# A Nanobody on the Face of a Four-Helix Bundle

Our starting design was a nanobody modelled against a four-helix bundle protein from an unclassified Prevotella.

Target sequence: MQERRENVIVKKSEKFADRIIKMCKYLSKKKTGDKDMINQIYRSGTSVGANVAESQYAQSRADFLTKMTIALKEANETHYWLGRLNSCGILTEKEYESINIDSEEIIKLLTSITGTVKNG

Starting nanobody: QVQLVESGGGLVQAEGSLRLSCLVSGDLFSTRSVGWYRQAPGKQREFVARITLNGNTKYADSVRGRFTISKDNSKKTLYLQMGSLQPEDTAVYYCRLITSDGYWGQGTQVTVSS

The predicted pose of the binder on its target:
């Protein structure tokens, strides 16, 4: 149901933002990552949760859909950057797998939520 | 629940080729990363290759250039094309649906003789 998925995505996107923040701090300490790339994923990864949080104050169904669609766009961007960090050797496969599991779950949930709102 | 069934393993001569398949039941196949891992006798299970929901691939250094991972979402099937096989590729190969719950197949034996 849409309401239950909304509760799940709020909690998961908050935890995901925290994980992105911690990951970016870790990468900065290693001095092996490109600072610009780290900043890009920091922005996109935390924007997922920010847009989900804003959707909770939506004044209309259209406004809610807009915020969730932006969150989905940011989640897809974050998924892309995580893959680039892994491809370039900045994240090991184990490090990448751990956070990418979360990013793919968020994409699945946001895809389902936006699809339901569009058709309803 | 999710079930993963590998096939295509067997005995092959060095420099030979094999194609592994993994049929994945359930609705998660097209929405998650899927991959191949292997475990040689006396060794820990190791990463071989994975493909993300959007089609991005990654390979272990030991197989890069020789193995190709691919998938067919309509058939819910993950593939591993293995070329230029060497005796050190001898292992049980496992497919995996990469989620927090961790779904694994039963494994298929690949044996490369010299």

Every structure and binding outcome here was a computed prediction, with no experimental measurement behind it. Residues are numbered sequentially along each chain, not by an antibody convention.

The nanobody sat on a helical surface rich in glutamate. In CDR1, L28 lay against the target's K108, R32 lay along E104 and E105, and S33 hydrogen-bonded to N100 and E104. In CDR2, T52 touched the target's H79 and L53 its E104, while R50 and K58 reached the region around N86. From CDR3, R96 and I98 met the target's E97. The framework joined in too, with Y37 hydrogen-bonding to E97 and F47 resting on E93.

A script chose the changes, and each round altered the running best.

## The rim of the interface

We began with T99->S in CDR3, where the threonine only grazed the target's I101. The change was predicted to be severely damaging, and the complex could no longer be modelled with confidence. So faint a contact did not explain this; perhaps the branched threonine helped shape its loop.

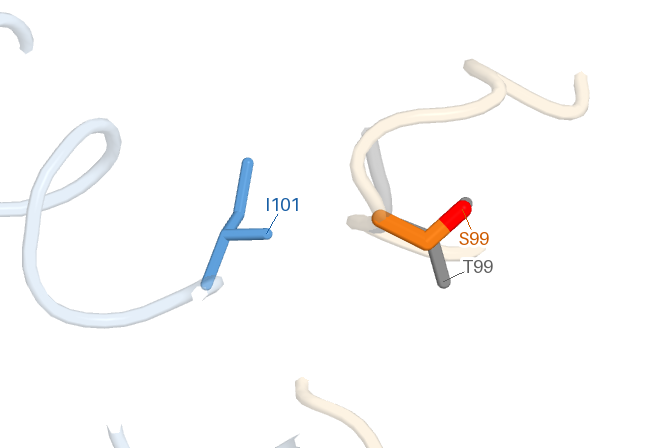
T99->S beside the target's I101, with the old side chain gray, the new one orange and target residues blue. In every panel, a dashed line is a polar contact in that particular model; the text counts only contacts that most of the models share.

Next came N56->G in CDR2, at an asparagine that brushed the target's R84. Predicted affinity rose, and this became the running best. The glycine made no lasting contact with the target, so the benefit may have come from the backbone: glycine readily adopts the angles that tight turns require.

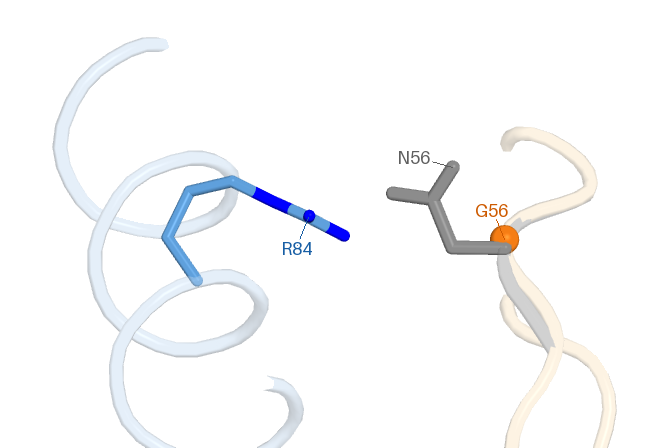
N56->G near the target's R84.

With G56 in place, T99->S came up again, at the same light contact with the target's I101. It was predicted to be very harmful. Serine still skimmed I101 and the binder's N54 settled against H79, but Y37 lost its hydrogen bond to E97, and R32 stood near the target's like-charged K108. Removing a methyl group seemed to have effects well beyond its own position.

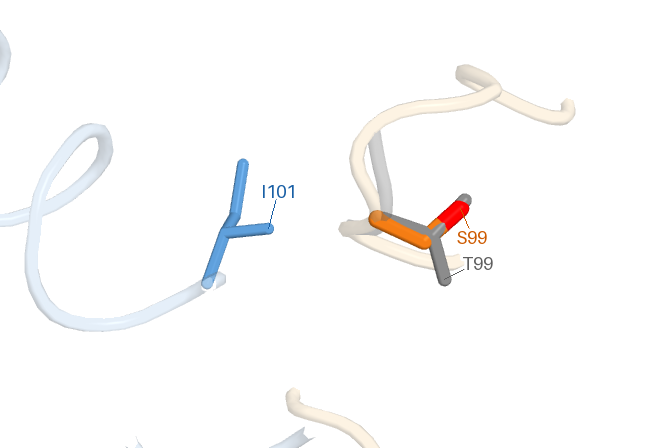
T99->S and the target's I101.

Back in CDR2, N54->T replaced an asparagine at the fringe of the target's N76 and H79. The change was predicted to be harmless, with no clear gain, and we kept N54. Threonine only brushed H79, suggesting that either small polar residue could serve there.

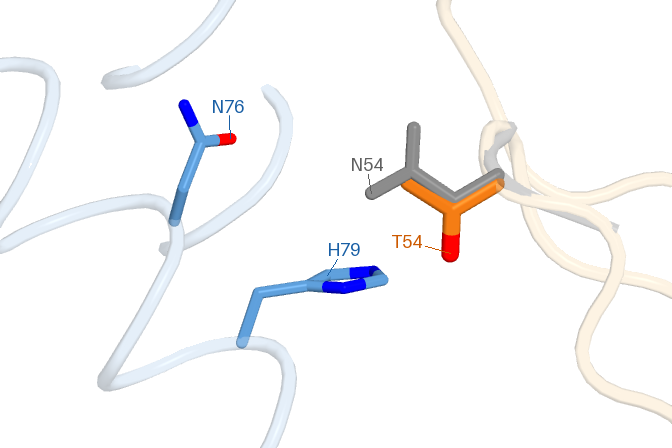
N54->T with the target's N76 and H79.

## Across the middle of the face

The following round brought R50->V. This CDR2 arginine formed a salt bridge with the target's E93, hydrogen-bonded to N86 and leaned on Y96. Predicted affinity fell steeply, and no reliable binding arrangement emerged. Valine is short and uncharged, so it presumably could replace neither the reach nor the polar bonds.

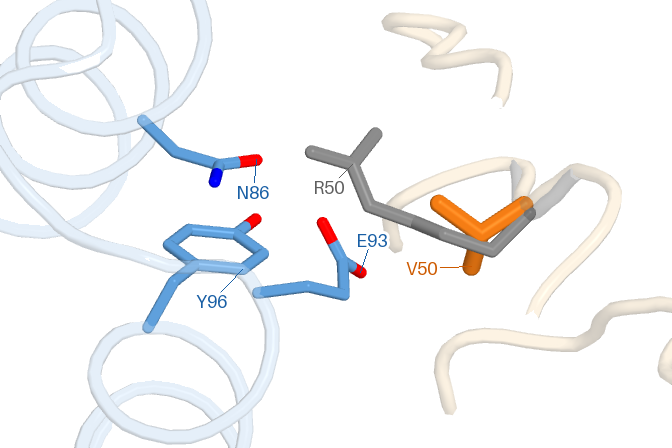
R50->V, laid onto the earlier design's pose, with the target's N86, E93 and Y96.

In CDR3, I98->W put a large ring where isoleucine had nestled against the target's E97 and I101. It was predicted to destabilize the complex. Tryptophan kept those partners and added Y96 and N100, but its neighbors shifted: the binder's R50 left Y96, T52 moved from H79 to Y96, and K58 came against E93. The added bulk probably disturbed an existing fit.

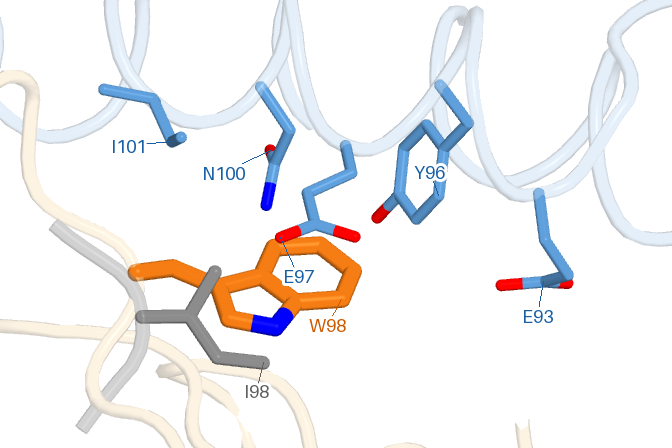
I98->W among the target's E93, Y96, E97, N100 and I101.

Then came L53->P, at the CDR2 leucine resting on the target's E104. This change was predicted to be harmful. Proline still touched E104, so the contacts offered little explanation. Its ring restricts the backbone and removes the amide hydrogen, either of which might have suited the loop poorly.

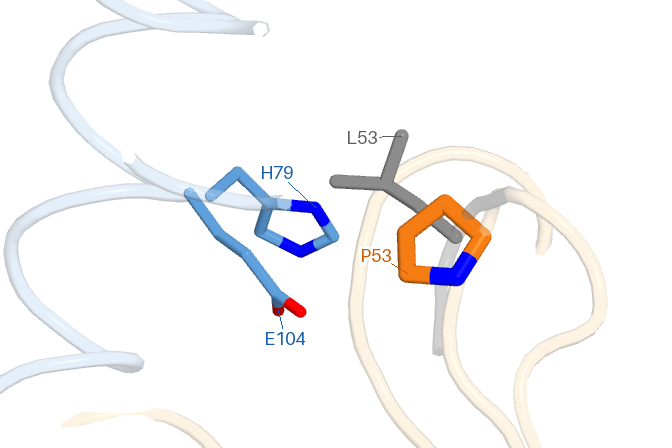
L53->P with the target's H79 and E104.

## CDR3 and the acidic surface

T99->R placed a long, positive side chain where threonine had just reached the target's I101. It was predicted to be highly damaging, leaving the nanobody without a dependable placement. With both a smaller and a larger replacement faring badly, a structural role for threonine seemed plausible, though unproven.

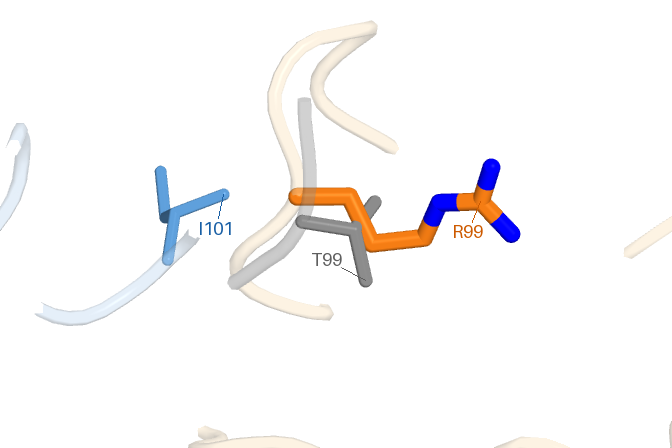
T99->R next to the target's I101.

Nearby, R96->N changed the binder arginine that formed a salt bridge with the target's E97. Predicted affinity dropped sharply, and the model could not settle on a bound position. Asparagine is neutral and much shorter, and likely left that glutamate without its countercharge.

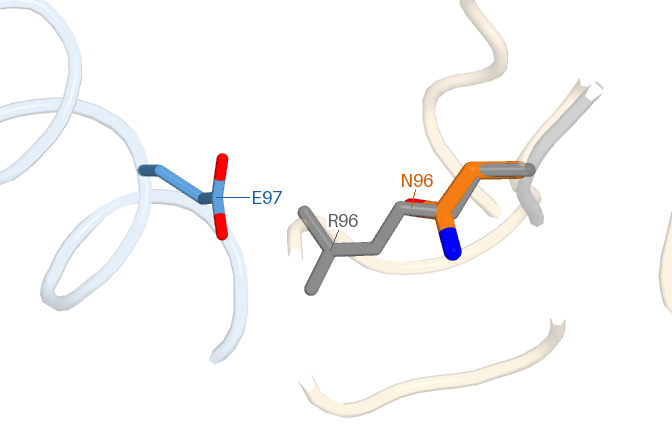
R96->N, laid onto the earlier design's pose, opposite the target's E97.

## The polar contacts of CDR1 and CDR2

With S33->Y we moved to CDR1, where the serine hydrogen-bonded to the target's E104 through both side-chain and backbone contacts. The change was predicted to destabilize the complex greatly, and no trustworthy pose remained. Tyrosine also has a hydroxyl, but carries it on a large ring that probably could not fit so close to the helix.

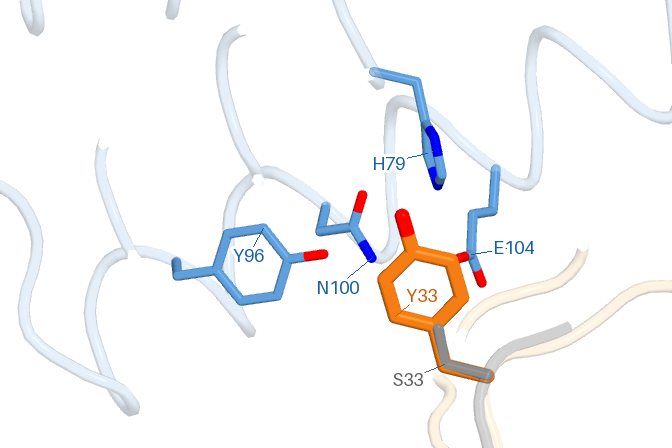
S33->Y, laid onto the earlier design's pose, with the target's H79, Y96, N100 and E104.

R50->D reversed the charge of the arginine that engaged the target's N86, E93 and Y96. This was predicted to be very harmful, and the binding geometry became uncertain. Aspartate would have lacked the reach while bringing negative charge toward E93.

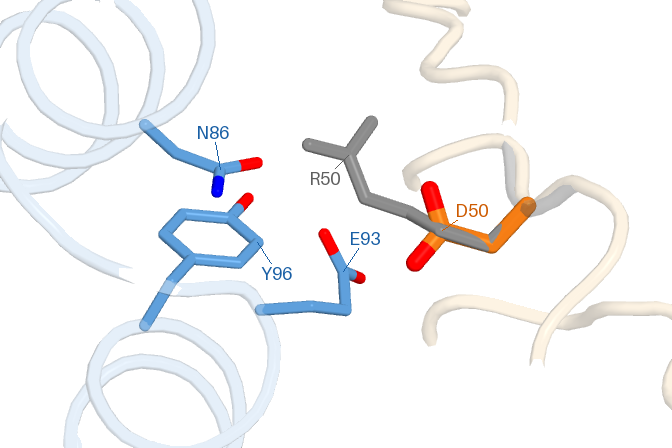
R50->D, laid onto the earlier design's pose, with the target's N86, E93 and Y96.

R50->K kept a positive charge facing those same target residues. Predicted affinity fell a long way, again without a credible placement. Taken with valine and aspartate, this suggested that charge alone was insufficient. Arginine's flat guanidinium group can donate hydrogen bonds in several directions and lie against an aromatic ring, which lysine imitates poorly.

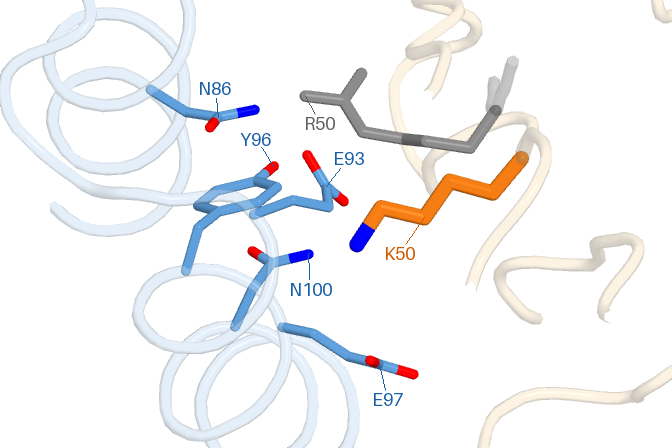
R50->K with the target's N86, E93, Y96, E97 and N100.

## Loop edges and the patch around H79

At the edge of CDR3, S100->N changed a binder serine in glancing contact with the target's I101. It was predicted to be tolerated, leaving things about level, and was not carried forward. Asparagine brushed I101 and D102 without forming a bond, as might be expected of a largely exposed position.

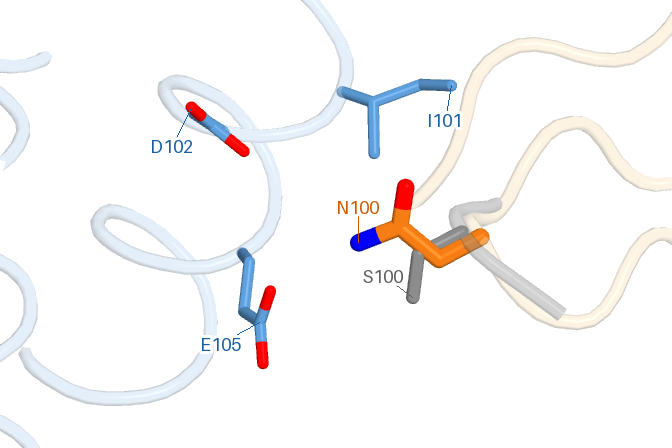
S100->N near the target's I101, D102 and E105.

In CDR2, T52->N replaced the threonine lying against the target's H79. This was predicted to be advantageous and joined G56 in the running best. Asparagine kept H79 and added a hydrogen bond to Y96. Beside it, the binder's L53 gained a backbone hydrogen bond to E104 and a contact with I107, and N54 closed on H79. Salt bridges present in the preceding model, from the binder's R32 to E105 and K58 to E93, were lost. A better-seated CDR2 apparently outweighed them.

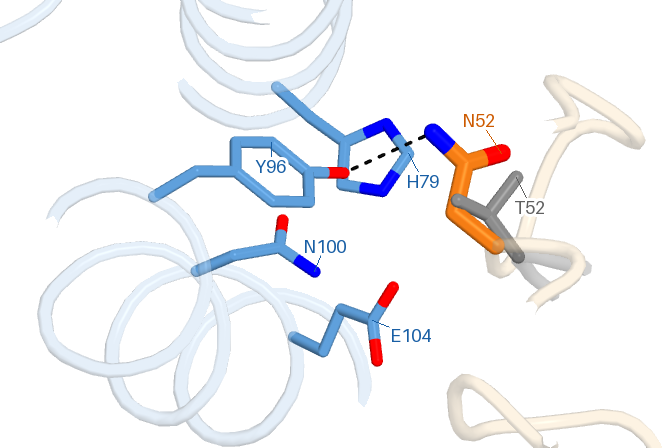
T52->N with the target's H79, Y96, N100 and E104.

Next door, L53->K changed a leucine that now lay against the target's E104 and I107, with a backbone hydrogen bond to E104. The change was predicted to be severely damaging, and the model gave no convincing complex. Despite the nearby glutamate, this spot seemed to need a branched, nonpolar side chain more than a positive charge.

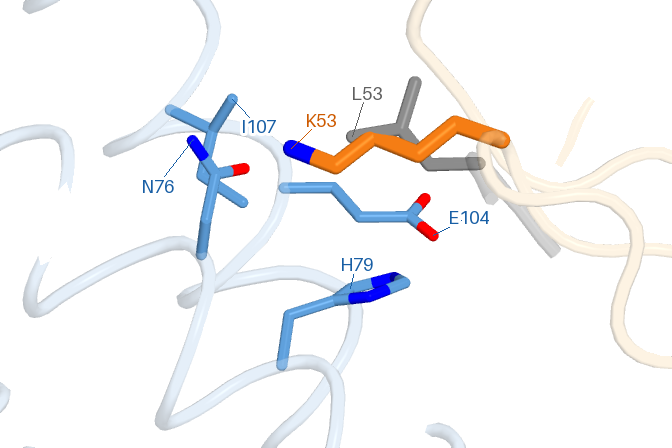
L53->K, laid onto the earlier design's pose, with the target's N76, H79, E104 and I107.

## Nonpolar contacts in CDR3 and CDR2

I98->V trimmed a carbon from the isoleucine set against the target's E97 and I101. Predicted affinity fell. Valine retained both partners, but probably filled the space less completely. Since tryptophan had also cost predicted affinity, the site appeared selective for size.

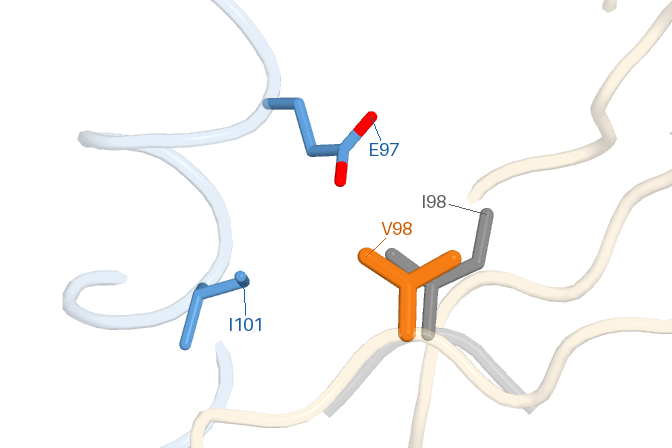
I98->V against the target's E97 and I101.

L53->I moved the branch point of the leucine touching the target's E104 and I107. It was predicted to stabilize the complex and became the running best. Isoleucine kept both contacts and the backbone hydrogen bond, and also reached H79, while the binder's R32 regained its salt bridge with E105. Unlike proline or lysine, it preserved leucine's size and character, in a shape that apparently fitted better.

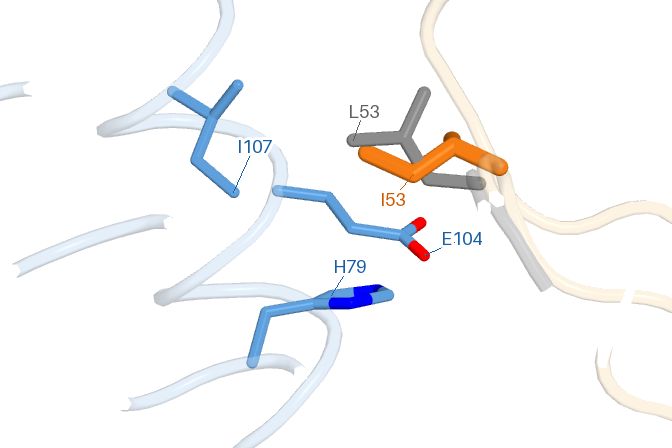
L53->I with the target's H79, E104 and I107.

## What this surface asks of a binder

The best design overall combined T52->N + L53->I + N56->G, all in CDR2. Its predicted affinity was far above that of the start, and its interface was modelled with confidence.

Final nanobody: QVQLVESGGGLVQAEGSLRLSCLVSGDLFSTRSVGWYRQAPGKQREFVARININGGTKYADSVRGRFTISKDNSKKTLYLQMGSLQPEDTAVYYCRLITSDGYWGQGTQVTVSS

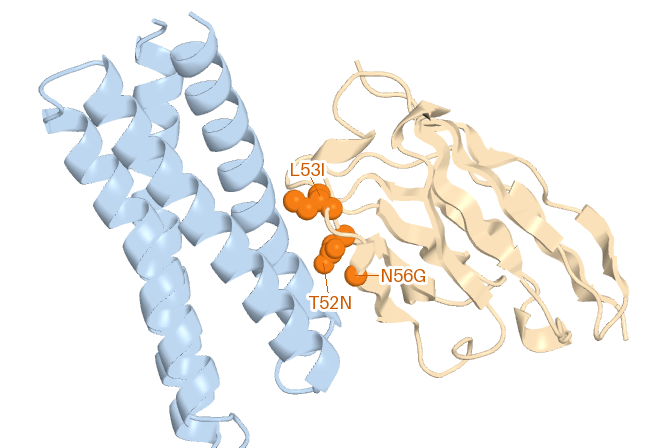
The whole final complex, with the target pale blue, the binder pale orange and side chains that differ from the start as orange spheres.

The predictions favored arginines at binder positions 50 and 96, paired with the target's E93 and E97, and a small serine at 33 bonding to N100 and E104. They favored isoleucine at 98, against E97 and I101, and at 53, against H79, E104 and I107. Asparagine at 52 supplied a hydrogen bond to Y96, while glycine at 56 and threonine at 99 probably served loop shape. Positions 54 and 100 each accepted another small polar residue.

They disfavored shortening either arginine, even to lysine at 50, as well as large rings at 33 or 98, valine at 98, proline or lysine at 53, and serine or arginine at 99. Acidic as this face was, the predictions favored positive charge only where it was precisely placed, alongside closely fitted nonpolar side chains.